Client: The target is a helix-turn-helix domain-containing protein from Micrococcales, possibly just one domain of it.

Target sequence: MSIEAVGIIPTWSIGDRLRKARELAGFDQGQLANALDISRNTVSNYEKGNVEPRKIVLKAWSFTTGVSLTWLETGVAPSPNGEGATNLSPLPGSIRRPYHYE

Starting binder: SAEELVRIFRRLMPRVRRVVKRLRREGSQEARDKEYLLEVLIKGFRGSRDPAYRRFLLRILEELLQ

A model of the two together, with the target as the first chain:
């Protein structure tokens, strides 16, 4: 067994994928919480893995961030490109604040 | 065009309102979940000017209205 094969292979938790999706969309936790009509603490708990999100939450996260629901659920890319979620990656900041927001 | 996407969205809103009224009358968890997703989609459309993202949201919105 070579030294390269010794270590543990880390995997992305669902919380890690949720956080990644939010970051790709250019949201901070408070902005995403507002978009999903949940508390910032709830967003944080989902991302830490403290609470397992139900399917409805995953759908809402996917629609809001533009990231594939299949990828959020499984960590596996959907079938061949053309799904739209990756191609619809949110614009940083400008999407979140197209109008005055206090 | 951006103007066309807004016109499509506005044209869908009476139908959204009728669907929401029906969902509220049903009162099931499935109905509440669908109403929630409709609200998220509307908020997303209003919160972004990106045409590609808006088209994505409108496709999902139309799917949910069937």
């Amino acid at each position: 067994m070579s030294i390269e094969a010794v270590g543990i292979i880390p995997t992305w938790s669902i919380g890690d994928r949720l956080r990644k999706a939010r970051e790709l969309a250019g949201f901070d936790q408070g902005q995403l919480a507002n978009a999903l009509d949940i508390s910032r603490n709830t967003v944080s708990n989902y991302e830490k893995g403290n609470v397992e999100p139900r399917k409805i939450v995953l759908k809402a996260w996917s629609f809001t961030t533009g990231v594939s629901l299949t990828w959020l659920e499984t960590g596996v890319a959907p079938s061949p490109n053309g799904e739209g979620a990756t191609n619809l990656s949110p614009l940083p900041g400008s999407i979140r604040r197209p109008y005055h927001y206090e | 065009s951006a103007e066309e996407l807004v016109r499509i969205f506005r044209r869908l809103m009476p139908r959204v309102r009728r669907v929401v009224k029906r969902l509220r009358r049903e009162g099931s968890q499935e109905a509440r979940d669908k109403e929630y997703l409709l609200e998220v989609l509307i908020k997303g459309f209003r919160g972004s000017r990106d045409p590609a993202y808006r088209r994505f949201l409108l496709r999902i919105l139309e799917e949910l209205l069937q």

Consultant: All structures and binding effects here are inferred by computation, not measured.

Client: The first mutant is L41Y. In the binder's second helix, L41 rests against target F63. What happens?

Consultant: It ranks far worse, so the start remains the working design. Tyrosine still meets F63, but binder L37 loses that contact and binder K43 leaves target A35. The larger ring probably crowds its neighbours.

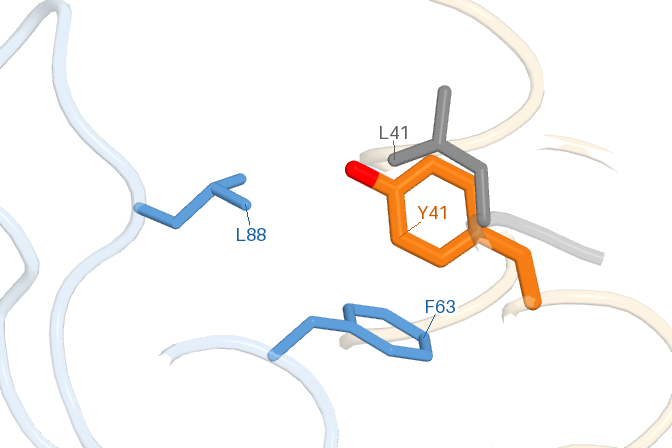
L41Y beside target F63 and L88, with the old side chain gray, the new one orange and target residues blue. Here and below, any dashes link polar atoms that lie close in one sampled model; some don't hold up in repeat predictions, and the text doesn't count them.

Client: What about Q29N? In the same helix, Q29 only grazes target R54.

Consultant: It is predicted to be tolerated, without a gain, and is not kept. The shorter asparagine makes no lasting contact, suggesting the original touch matters little.

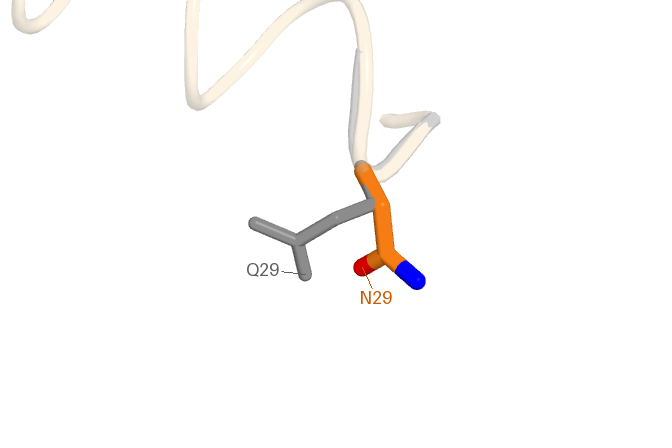
Q29N, with the old binder overlaid on the new pose and no target residue close enough to draw.

Client: A turn further along, binder D33 lies against target I56. How does D33T fare?

Consultant: It brings a large predicted loss and is dropped. The mutant has no reliable modelled pose, so any explanation is tentative. Threonine removes a negative charge near target R54, and its branched side chain suits helices less well.

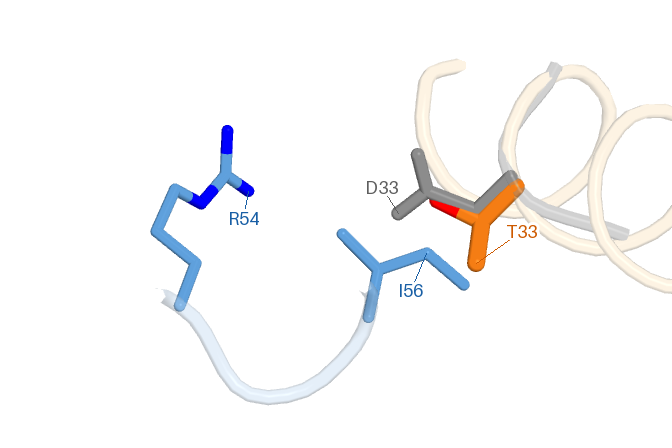
D33T overlaid on the earlier design's pose, with target R54 and I56.

Client: In the binder's third helix, I60 contacts target F63. What does I60G do?

Consultant: It ranks better and becomes the working design. Glycine hardly reaches F63, but the binder shifts, bringing its L57 onto F63 and its F56 onto target G66. Glycine usually destabilises helices, yet here the freed space may let the helix settle more favorably.

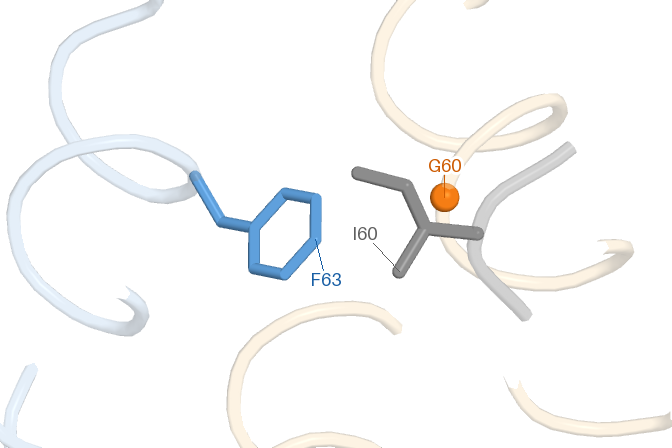
I60G beside target F63.

Client: Next is Y53N. In that helix, Y53 hydrogen-bonds to the backbone of target F63 and T64, and touches T64 and G66.

Consultant: The ranking is essentially unchanged, so Y53 stays. In a shifted pose, asparagine bonds to the T64 backbone and target R96, and touches target A25. Binder V40 gains contacts, while binder F56 and L57 leave F63. These changes may cancel out.

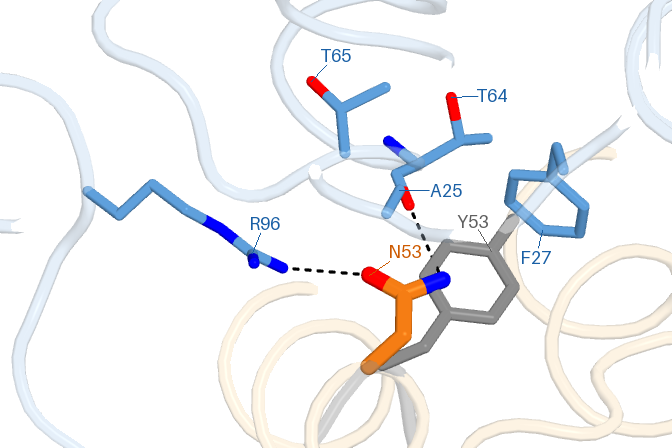
Y53N, with the old binder overlaid on the new pose, near target A25, T64 and R96.

Client: And Y53F, removing the hydroxyl from the ring that bonds to that backbone?

Consultant: This too is predicted to be tolerated, and is set aside. The pose moves and phenylalanine lies against target T64 and Y99 without the hydrogen bonds. They appear dispensable when other contacts replace them.

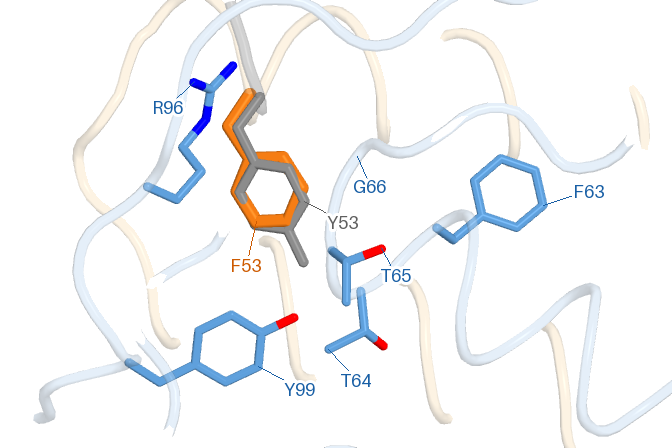
Y53F near target F63, T64 and Y99.

Client: In the second helix, binder L37 nestles among target I56, K59, A60 and F63. How does L37Y do?

Consultant: It is predicted to be severely damaging and is discarded. Tyrosine reaches the same residues, but the binder moves, its F56 leaving target G66 and its K43 trading contact with target A35 for more with N34. The ring is probably too bulky here.

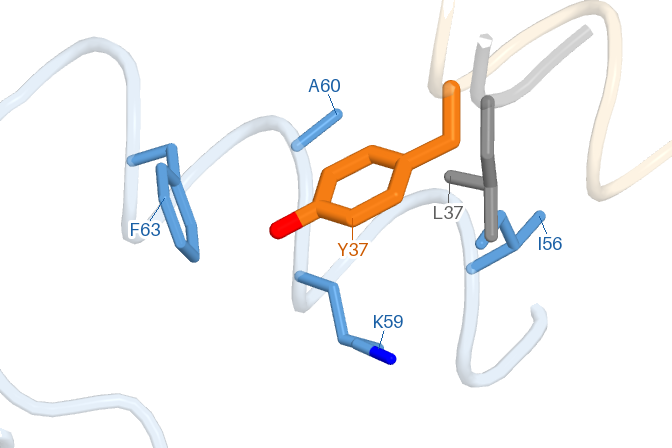
L37Y among target I56, K59, A60 and F63.

Client: Binder F56 sits against target S62, F63 and G66. What comes of F56Y?

Consultant: A predicted loss, so F56 stays. Tyrosine hydrogen-bonds to the S62 and F63 backbone, but the pose changes: binder Y53 loses its bond to F63, and binder L57 loses its contact there. The new bonds may not repay the cost of burying a hydroxyl.

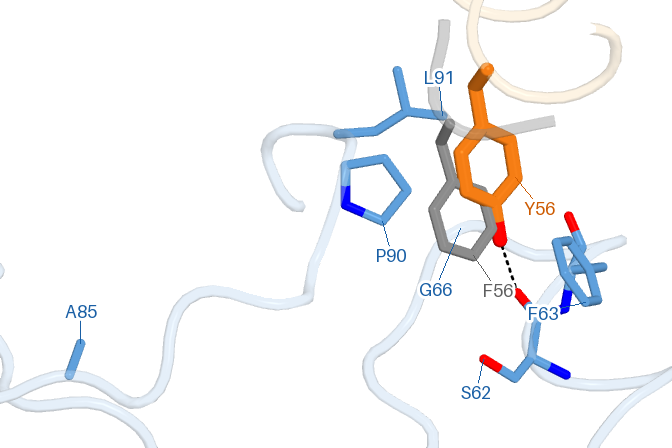
F56Y near target S62, F63, G66 and P90.

Client: What if F56T puts a small side chain on that same patch?

Consultant: That mutant ranks far worse and is rejected. The binder shifts, and threonine retains F63 but reaches neither S62 nor G66. This position seems to need a broad side chain.

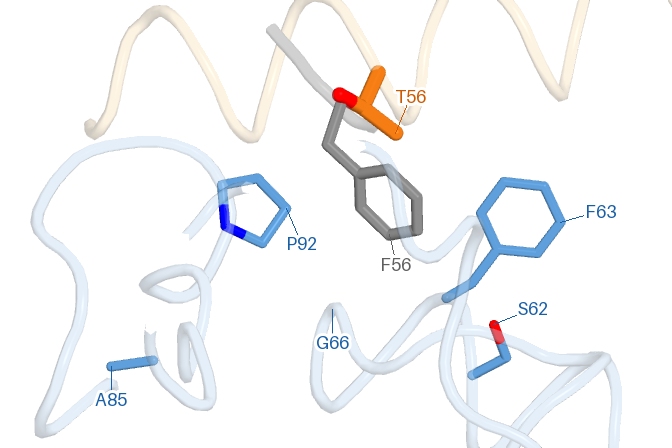
F56T near target S62, F63 and G66.

Client: And F56W, with a larger ring system against those residues?

Consultant: It ranks about level, so the working design keeps phenylalanine. Tryptophan covers target F63, G66 and L91 and bonds to the F63 backbone. Binder Y53 and L57 lose the same interactions as with F56Y, but the wider nonpolar surface may compensate.

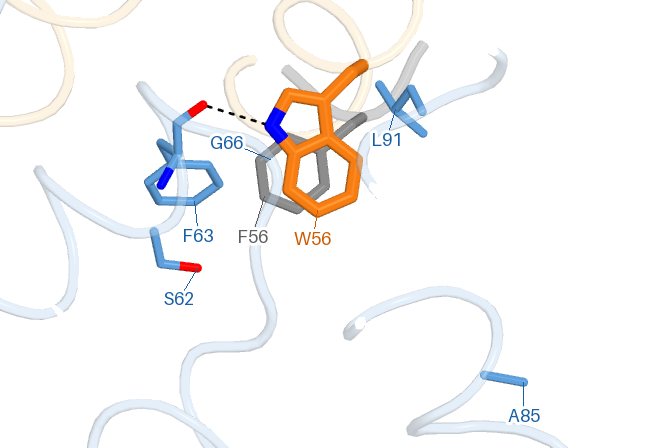
F56W near target F63, G66 and L91.

Client: Back at binder Y53, which bonds to the backbone of target F63 and T64, what does Y53H give?

Consultant: It is predicted to be advantageous and joins I60G in the working design. The pose adjusts, and histidine keeps both backbone bonds while giving up the packing against T64 and G66. Its compact ring may make those bonds more comfortably than tyrosine, whereas asparagine and phenylalanine do not preserve the pair.

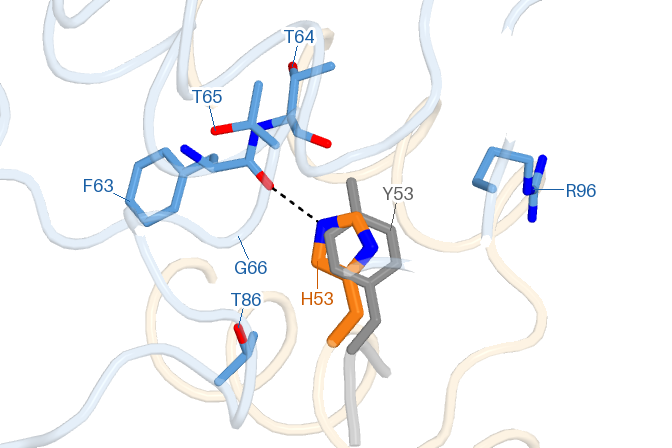
Y53H near target F63, T64 and G66.

Client: In the second helix, binder K43 bonds to the backbone of target N34 and touches A35. What about K43Q?

Consultant: There is no clear predicted gain or loss, and K43 stays. Glutamine gives up those interactions and just brushes target Y101, so they probably contribute little.

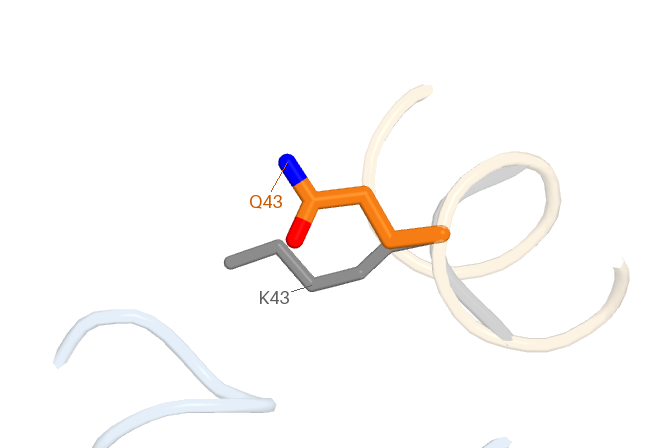
K43Q, with the old binder overlaid on the new pose and no target residue near enough to show.

Client: How does L41V fare, where binder L41 meets target F63?

Consultant: It is predicted to be tolerated, with no advantage, and is not adopted. Valine still touches F63. Taken with L41Y, this suggests room for a modest aliphatic side chain but not a large ring.

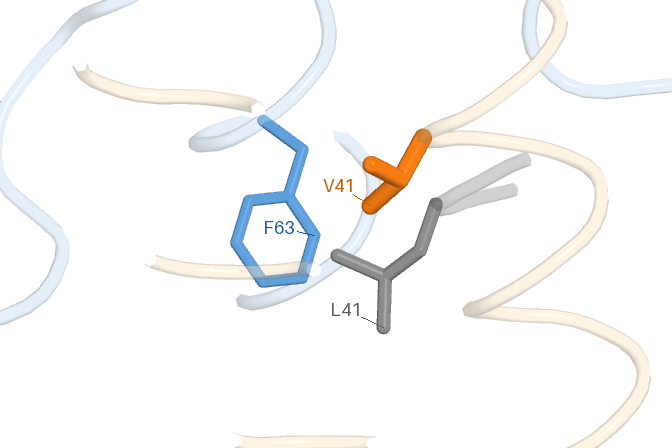
L41V beside target F63.

Client: In the third helix, binder A52 has no stable contact with the target. What does A52L do?

Consultant: The ranking hardly moves, and alanine stays. Although the pose shifts, leucine finds no steady partner either, so its extra surface seems to go unused.

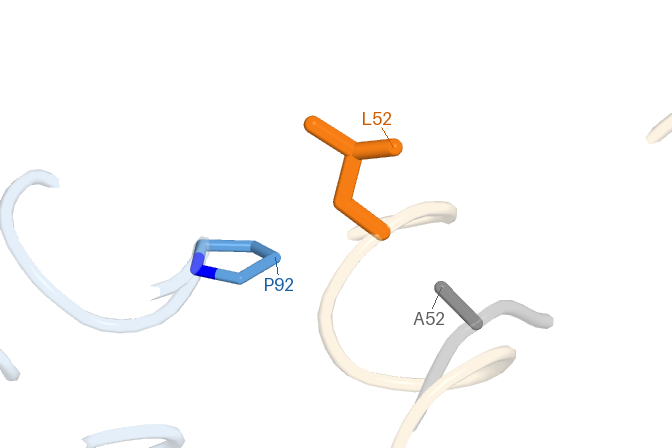
A52L near target P92.

Client: Further along that helix, E63 also lacks a lasting target contact. And E63A?

Consultant: It ranks much the same and is left out. Alanine likewise stays clear of the target, and the charge appears unimportant to predicted binding.

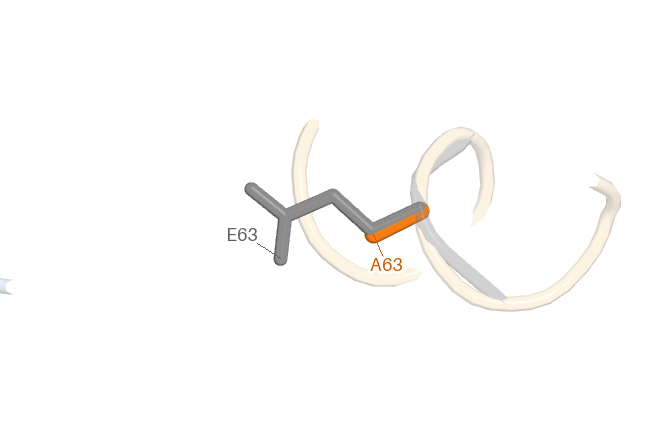
E63A, with the old binder overlaid on the new pose and no target residue within drawing range.

Client: In the second helix, binder Y36 bonds to the backbone of target L36 and lies against L36, I56 and A60. What happens with Y36W?

Consultant: It is predicted to be tolerated, but is not carried forward. Tryptophan preserves the bond and packing and adds target V57. Binder V40 gains target L36, while binder L37 loses F63. Either aromatic hydrogen-bond donor seems to suit this spot.

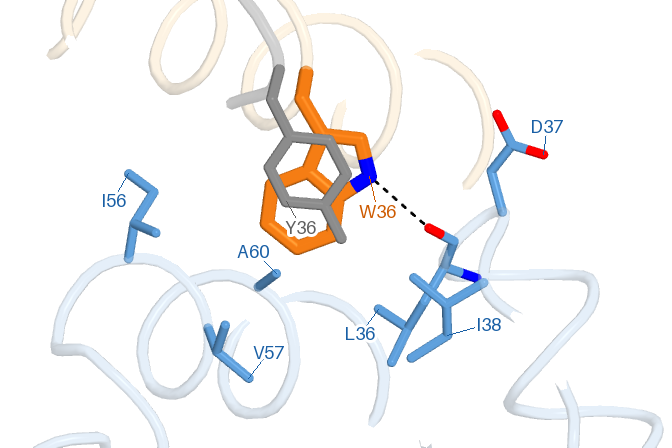
Y36W among target L36, I56, V57 and A60.

Client: What about L37S, at the leucine surrounded by target I56, K59, A60 and F63?

Consultant: It ranks about the same, and leucine stays. Serine only skims I56 and F63, but the binder shifts and its V40 reaches F63, perhaps compensating. Position 37 apparently accepts shrinking more readily than enlargement.

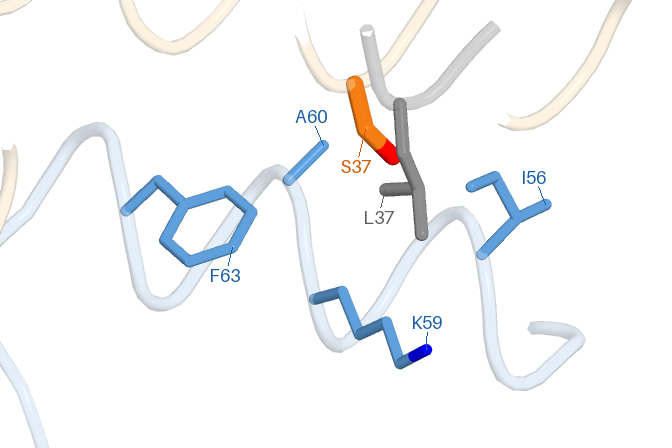
L37S near target I56, K59, A60 and F63.

Client: Which design comes out best overall?

Consultant: The Y53H/I60G mutant, which ranks far better than the start and has a confidently predicted interface.

Final sequence: SAEELVRIFRRLMPRVRRVVKRLRREGSQEARDKEYLLEVLIKGFRGSRDPAHRRFLLRGLEELLQ

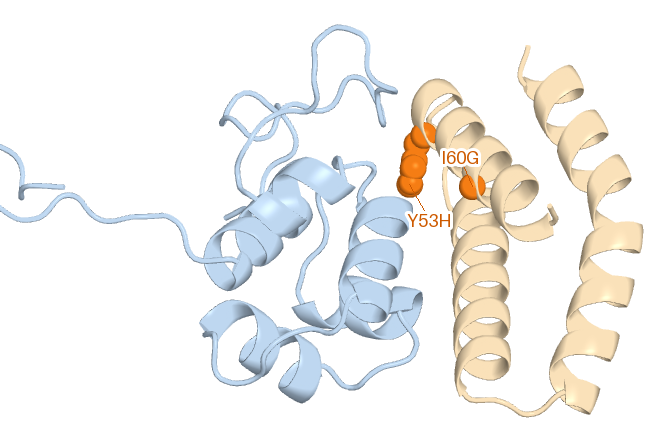
The final complex, with the target pale blue, the binder pale orange and the side chains that differ from the start as orange spheres.

Client: What does this target want from a binder?

Consultant: The predictions favor nonpolar cover over target I56, A60 and especially F63, with hydrogen bonds to nearby backbone. From the binder's second helix, Y36 and V40 meet A60, while L37 and L41 meet F63. Position 36 suits tyrosine or tryptophan. Positions 37 and 41 each accept a smaller residue, but tyrosine is best avoided at both. Aspartate is favored over threonine at 33, where it forms a salt bridge with target R54 in the final model.

In the third helix, the predictions favor histidine at 53 for the backbone of target F63 and T64, and phenylalanine or tryptophan at 56, avoiding tyrosine and especially threonine. Glycine is preferred to isoleucine at 60, apparently letting binder L57 reach F63. The replacements tried at binder positions 29, 43, 52 and 63 make little predicted difference.